A binder for this site on the MmcQ-like protein has to cover small hydrophobic patches on a largely helical surface while accommodating the acidic and basic side chains around them. Here a 125-residue nanobody was varied against that surface. All structures were computed, so every effect on binding is a prediction rather than a measurement.

Target: MKPHEYPAVEALLLDQVGATSDMPFGPEVICYRVCGKIFAILAWQDSPMNLNLKCEPGRAMLLREQFAAIKPGYHMNKKHWNTLTLDGSLPLDFIREEIHHSYERVVAGLKKSERESLKGPRA

Starting nanobody: EVQLVESGGGVVQPGGSLRLSCAASGFTVSNRAMYWYRQAAGIERELIAAILASGTILYVDSVKGRFTISRDNSENTMYLQMNSLRAEDTGLYYCAREKDVYDDSDLPEDDFLSWGQGTLVTVSS

The two are predicted to dock like this:
Amino acid sequence: MKPHEYPAVEALLLDQVGATSDMPFGPEVICYRVCGKIFAILAWQDSPMNLNLKCEPGRAMLLREQFAAIKPGYHMNKKHWNTLTLDGSLPLDFIREEIHHSYERVVAGLKKSERESLKGPRA
Amino acid sequence: EVQLVESGGGVVQPGGSLRLSCAASGFTVSNRAMYWYRQAAGIERELIAAILASGTILYVDSVKGRFTISRDNSENTMYLQMNSLRAEDTGLYYCAREKDVYDDSDLPEDDFLSWGQGTLVTVSS
Repeated sequence: MKPHEYPAVEALLLDQVGATSDMPFGPEVICYRVCGKIFAILAWQDSPMNLNLKCEPGRAMLLREQFAAIKPGYHMNKKHWNTLTLDGSLPLDFIREEIHHSYERVVAGLKKSERESLKGPRA
Repeated sequence: EVQLVESGGGVVQPGGSLRLSCAASGFTVSNRAMYWYRQAAGIERELIAAILASGTILYVDSVKGRFTISRDNSENTMYLQMNSLRAEDTGLYYCAREKDVYDDSDLPEDDFLSWGQGTLVTVSS
């Protein structure tokens, strides 16, 4: 499976414990959620694709400074969201890590009972 | 219990070098993104360097080429080698990691990092 193709990227997103997806804004974008909260938005029909992820503000700023493919979040709170252009310049392991980081930022904001329900065999 | 203990701070002249250490216990440093922050007097803590679990390394522009972050998994320790130190590098240096979001504590929305006590770096002529 080639990196930065839709099936590979979606597999990383859905591998997060409790992840679901829907298309509330039509077929051009997919929203990925945990306990109803969006942790990622994939513009899967773009070429190259764009992936919006939540990020700790300091990390977000450093990422934007170091990677041309990373910009402030499109239509999202720019302090907490980045847009990753999946043009092949970002390694797959890095993308996997940023997906998990976004997931954990969203999980951290859930109610305690919801967070505990997400304790799975993989941390 | 998660603990982070910084060491290696001190007083140096401009142009000098220091190596900071962050000894970790209660978790494995290679499995987590790890961070160095610094805090100058009257300023909010600033993220200056990060080493991500993937091995990706990030620096703020003001330290690029002068500071090197690394980790030694056998000693469960993160390091910050600081060269060509300047007066504006003076401050309290903290290592940090993200808290486990699955703990039973109620976390404030903006306080998801575990911190060490800090180690003071003073660069004075």

Each design was compared with the template, the best sequence up to that point. Target residues are labelled as such, and all others belong to the nanobody.

## Design 1

Consider S105→E, which tended to leave predicted binding alone. This CDR3 position lost its backbone hydrogen bond to target R115, while L107 settled against the same arginine, perhaps in compensation. The starting sequence remained the template.

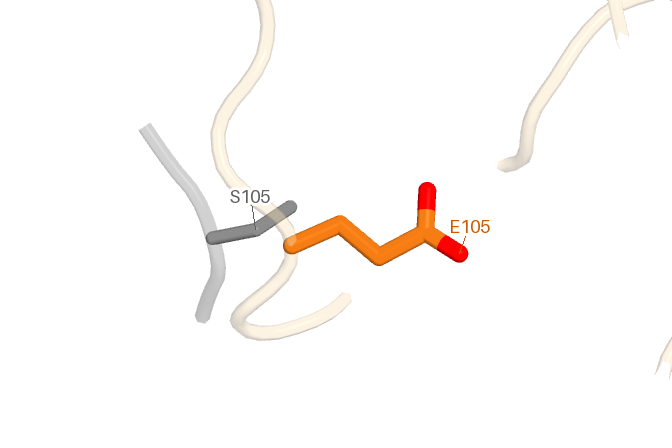
S105→E, with the old side chain gray and the new one orange; target residues, blue where drawn, are too distant to appear here. These views use one predicted model apiece and draw its polar contacts as dashes; the text goes by what most predictions agree on, which may be fewer bonds.

## Design 2

With Y59→R, predicted binding came out about equal to that of the template, which was retained. Both residues hydrogen-bonded to target Q66 through the CDR2 backbone, which probably made the side chain unimportant.

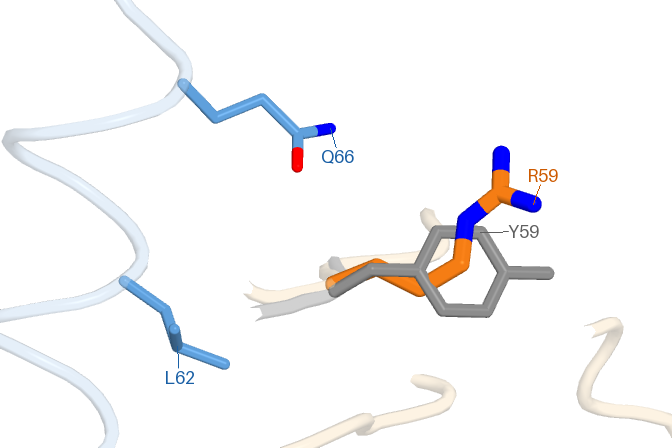
Y59→R beside target L62 and Q66.

## Design 3

The A33→R + A53→N + L58→I + D106→W variant, modelled with the target, was seemingly a far weaker binder and was discarded. In the template, L58 lay against target L62, L63 and Q66, and the A53 backbone bonded to target E97. The variant could not be placed reliably, so contacts did not reveal which replacement did the harm.

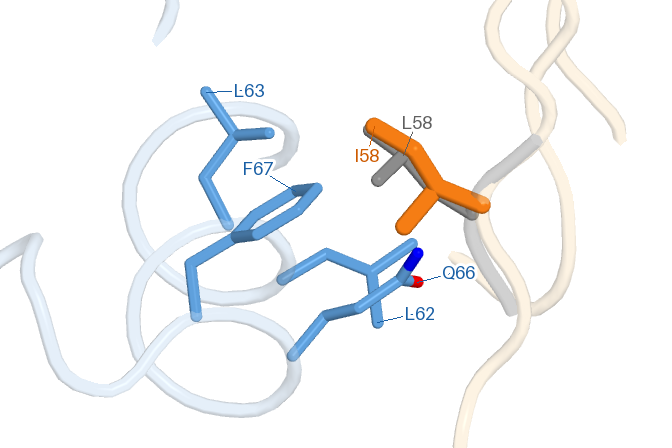
L58→I beside target L62, L63, Q66 and F67.

## Design 4

Following Y102→Q, the target was predicted to be bound worse than by the template, which stayed. The CDR3 tyrosine had rested on target V107, L118 and K119, whereas glutamine kept only the lysine contact. Neighboring V101 also lost contacts. A new salt bridge from D106 to target K112 apparently could not offset the reduced hydrophobic packing.

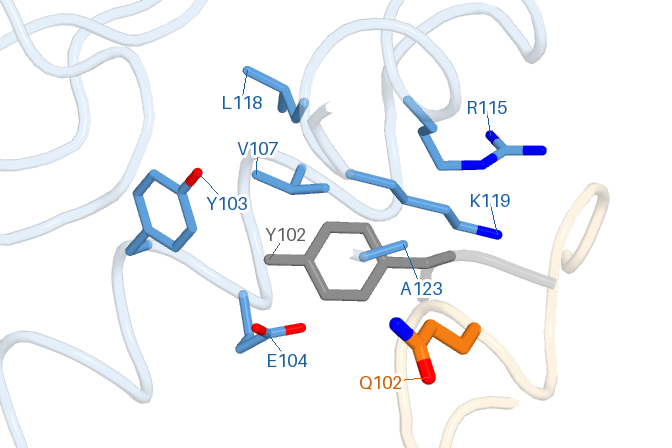
Y102→Q near target V107, L118 and K119.

## Design 5

The binder with I57→F + Y59→R + E98→K + D104→E fell far below the template in predicted binding and was dropped. E98 in CDR3 had formed a hydrogen bond to target H101 and a salt bridge to target R105. Reversing its charge was a plausible cause, but the replacements came together and yielded no dependable complex.

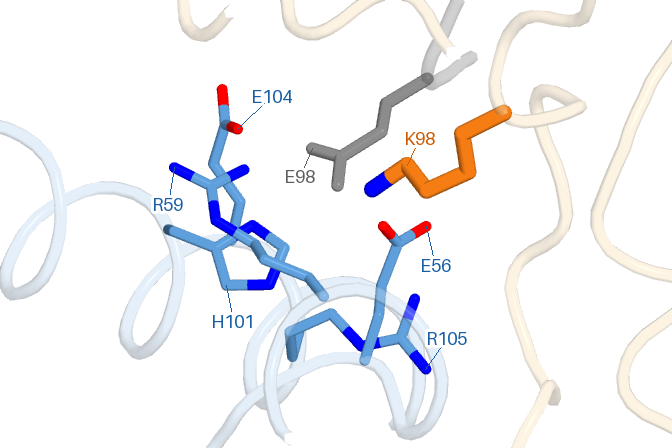
E98→K near target R59, H101 and R105.

## Design 6

With the template as the baseline, Y35→Q lowered predicted affinity and was not kept. The CDR1 tyrosine had hydrogen-bonded to target R59. Glutamine made no lasting contact, probably because it lacked the reach.

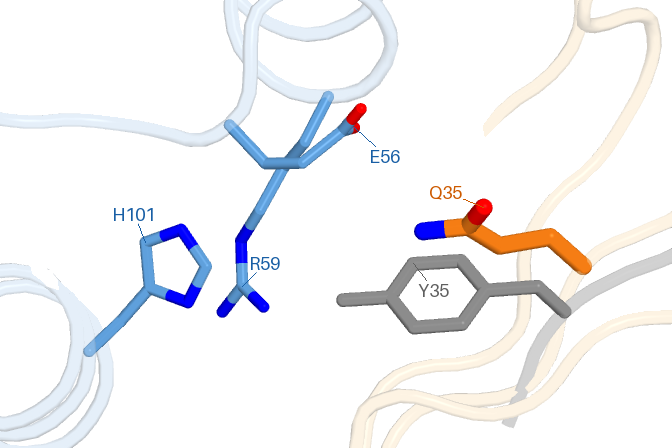
Y35→Q near target E56, R59 and H101.

## Design 7

Consider D100→N, which tended to improve predicted binding. The CDR3 aspartate had no stable partner, whereas asparagine lay against target A123. Removing a negative charge near target E104 may also have helped. This design became the template.

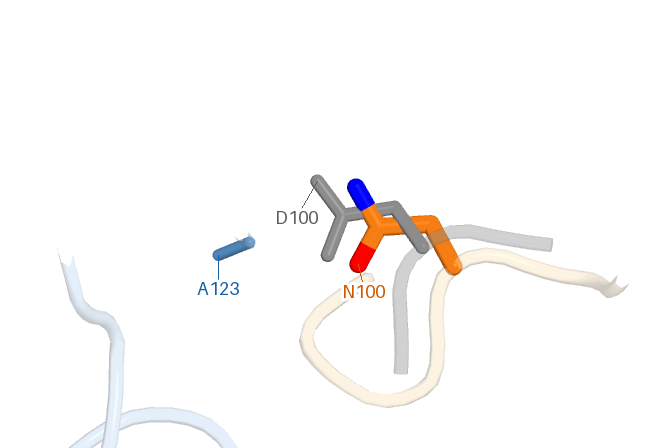
D100→N beside target A123.

## Design 8

With S54→V + T56→R + V101→G + F112→Y, predicted binding came out far weaker, and the template stood. V54 lacked serine's side-chain hydrogen bond to target E97, and G101 gave up valine's packing on target E104, V107 and A108. R56 kept threonine's partners, while Y112 shifted toward target E56 and P57. Either loss could have contributed, but neither was tested alone.

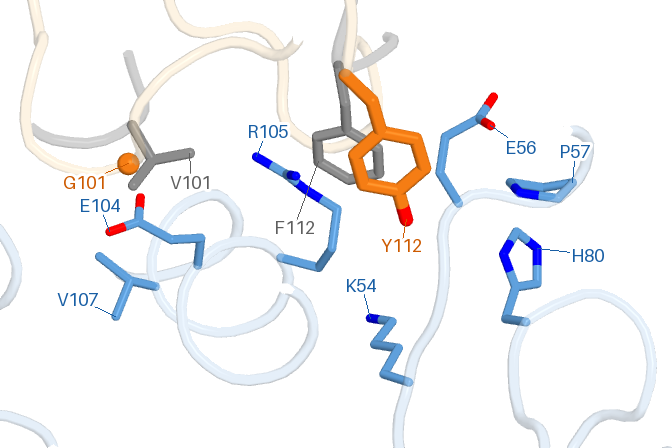
V101→G + F112→Y near target E56, P57, E104, R105 and V107.

## Design 9

The Y102→L variant, modelled in the complex, seemed no different as a binder and was not adopted. Leucine retained only target K119 among tyrosine's partners. Since glutamine had fared worse here, nonpolar character may have mattered more than the aromatic ring.

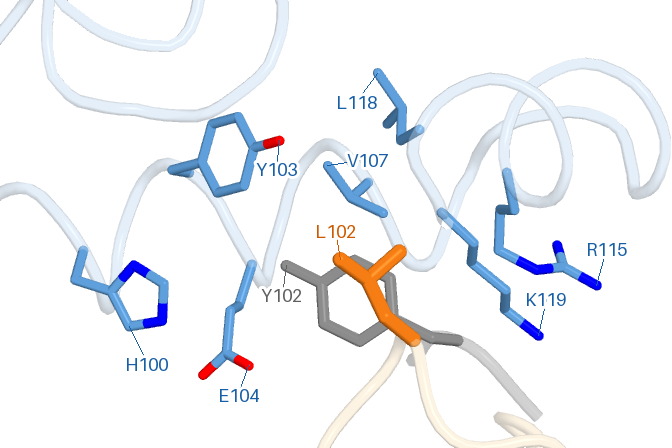
Y102→L near target E104, V107, L118 and K119.

## Design 10

Following V101→T, the target was expected to be bound less well, so valine stayed. Threonine, similar in shape, still touched target V107 and A108 but exchanged packing on target E104 for a hydrogen bond. That bond may not have repaid the cost of stripping water from the hydroxyl.

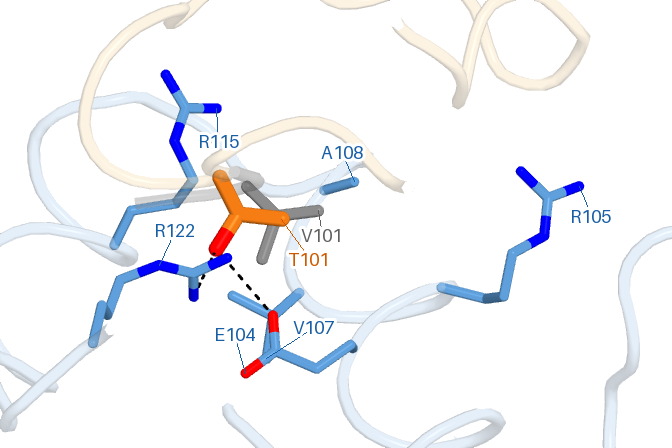
V101→T beside target E104, V107 and A108.

## Design 11

The binder with L52→R + T56→N + N100→Y + D104→G was predicted to underperform the template badly and was set aside. In CDR2, L52 had covered target R59 and F94, and T56 target F67 and F94. More polar residues might suit this aromatic patch poorly, but no trustworthy arrangement emerged to test the idea.

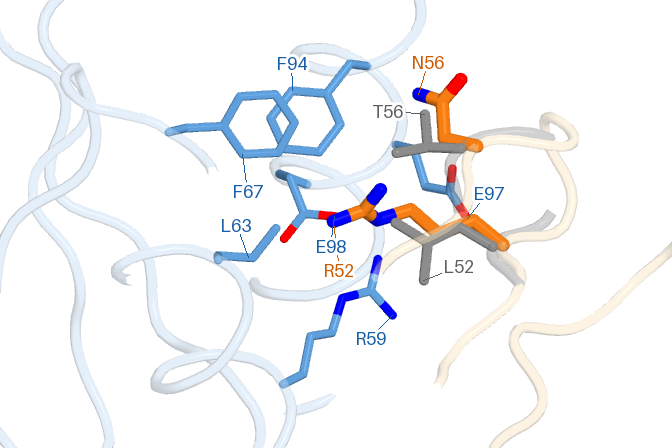
L52→R + T56→N overlaid on the template's pose, near target R59, F67 and F94.

## Design 12

Relative to the template, A53→S + V101→T + Y102→L + L107→V sharply lowered computed affinity and was rejected. S53 and T101 added hydrogen bonds to target E97 and E104, respectively, but L102 only grazed the surface and L52 left target F94. The added polar contacts apparently did not make up for lost packing.

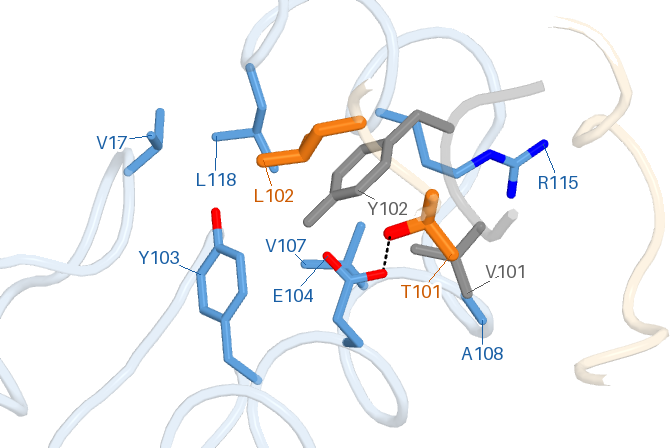
V101→T + Y102→L near target E104, V107, A108 and L118.

## Design 13

Consider A53→S + S54→I + Y59→G + V101→F, which tended to worsen predicted binding and was not carried forward. The side-chain hydrogen bond to target E97 passed from position 54 to 53. The bulky F101 reached target L118 and K119 but left target A108, and Y102 lost target V107. Crowding in CDR3 was one possible cause.

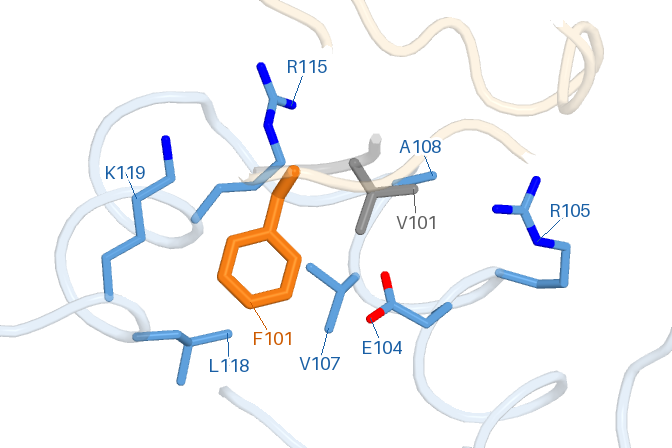
V101→F near target V107, A108, L118 and K119.

## Design 14

With L52→Y, modelled binding came out weaker, leaving the template unchanged. Tyrosine added hydrogen bonds to target R59 and E98, yet T56, I57 and L58 lost contacts with target F94, Q66 and L63, respectively. Despite some gains nearby, the larger ring seemed to unsettle CDR2.

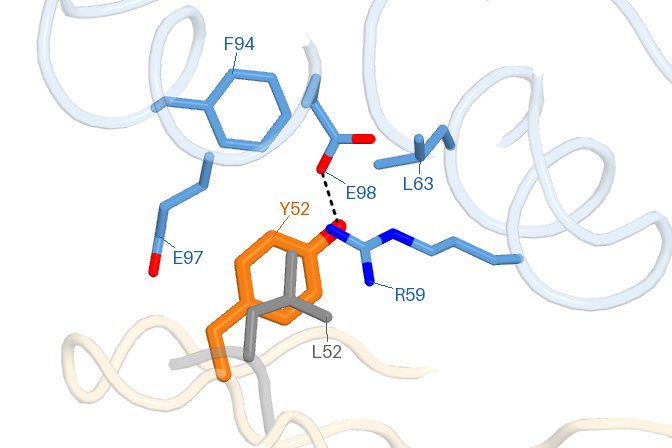
L52→Y among target R59, L63, F94, E97 and E98.

## Design 15

The Y102→L + L107→V + D110→G + D111→E variant, modelled with the target, was seemingly a stronger binder and became the template. L102 narrowed tyrosine's broad contact to target L118, V107 merely brushed target R115, and neither G110 nor E111 found a regular partner. Meanwhile D104 gained a salt bridge to target K119. A repositioned, less acidic CDR3 might explain the gain, though no single replacement could be credited.

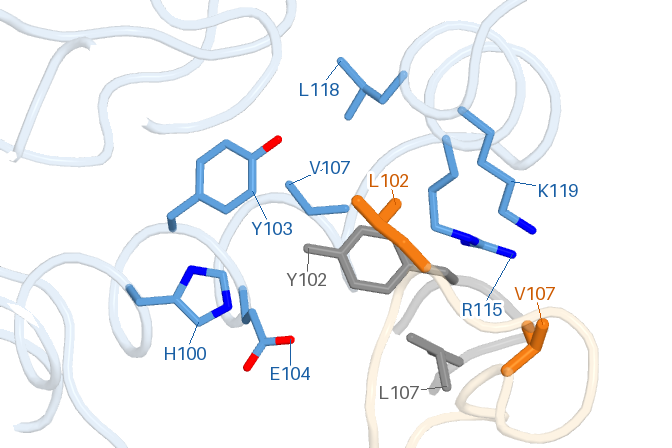
Y102→L + L107→V near target R115, L118 and K119.

## Design 16

Following S30→G, the target was predicted to be bound about as well as by the template, which was kept. Neither residue at this CDR1 position engaged the target steadily.

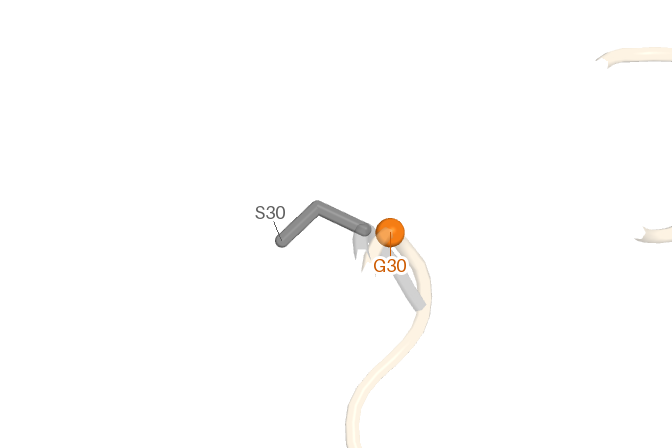
S30→G, with no target residue near enough to draw.

## Design 17

The binder with A33→N fell far short of the template in predicted affinity and was discarded. Both CDR1 residues made only glancing contact, but with asparagine R32 lost a salt bridge to target E104, Y35 its hydrogen bond to target R59, and L52 its packing on target F94. The larger side chain probably displaced these neighbors.

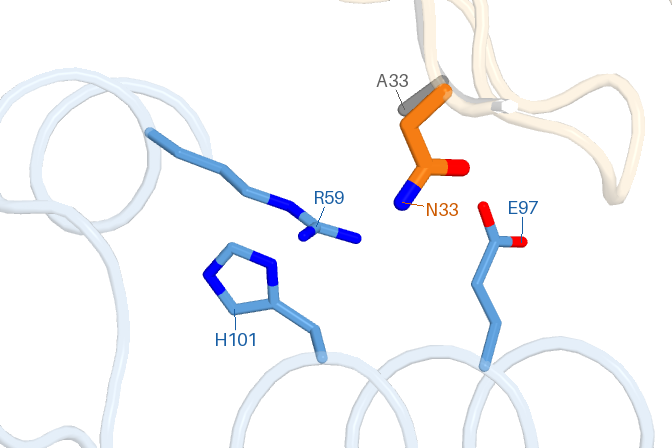
A33→N near target R59, E97 and H101.

## What the target favored

Design 15 was the best overall. It carried D100→N + Y102→L + L107→V + D110→G + D111→E and was predicted to bind far better than the starting nanobody, through a confidently modelled interface.

Final nanobody: EVQLVESGGGVVQPGGSLRLSCAASGFTVSNRAMYWYRQAAGIERELIAAILASGTILYVDSVKGRFTISRDNSENTMYLQMNSLRAEDTGLYYCAREKNVLDDSDVPEGEFLSWGQGTLVTVSS

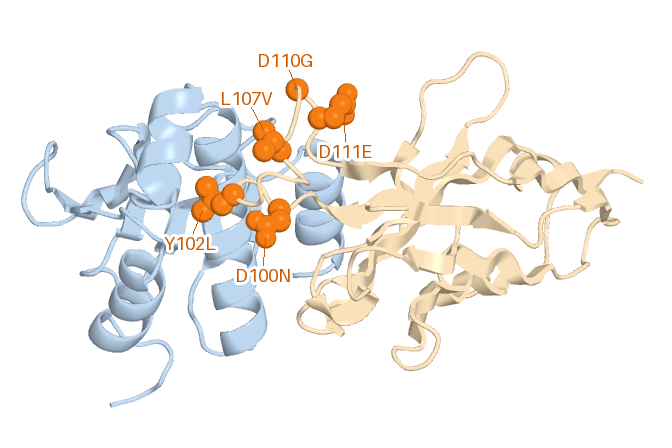
The final complex, with the target pale blue, the nanobody pale orange and side chains that differ from the start as orange spheres.

The predictions favored moderately sized, largely nonpolar side chains on two patches. L52, T56 and L58, with framework L47 and V60, covered the region around target L62, L63, F67 and F94. V101 and F112 covered the region around target V107 and A108, while leucine or tyrosine at 102 could reach target L118. Polar anchors accompanied this packing: Y35 to target R59, S54 to target E97, acidic E98 to target R59 and H101, and basic R32 to target E104.

The models also favored a small alanine at 33 and neutral asparagine over aspartate at 100, and they tolerated the single replacements at 30, 59 and 105. They argued against glutamine at 35 or 102, tyrosine at 52 and threonine at 101, even where the replacement offered a new hydrogen bond.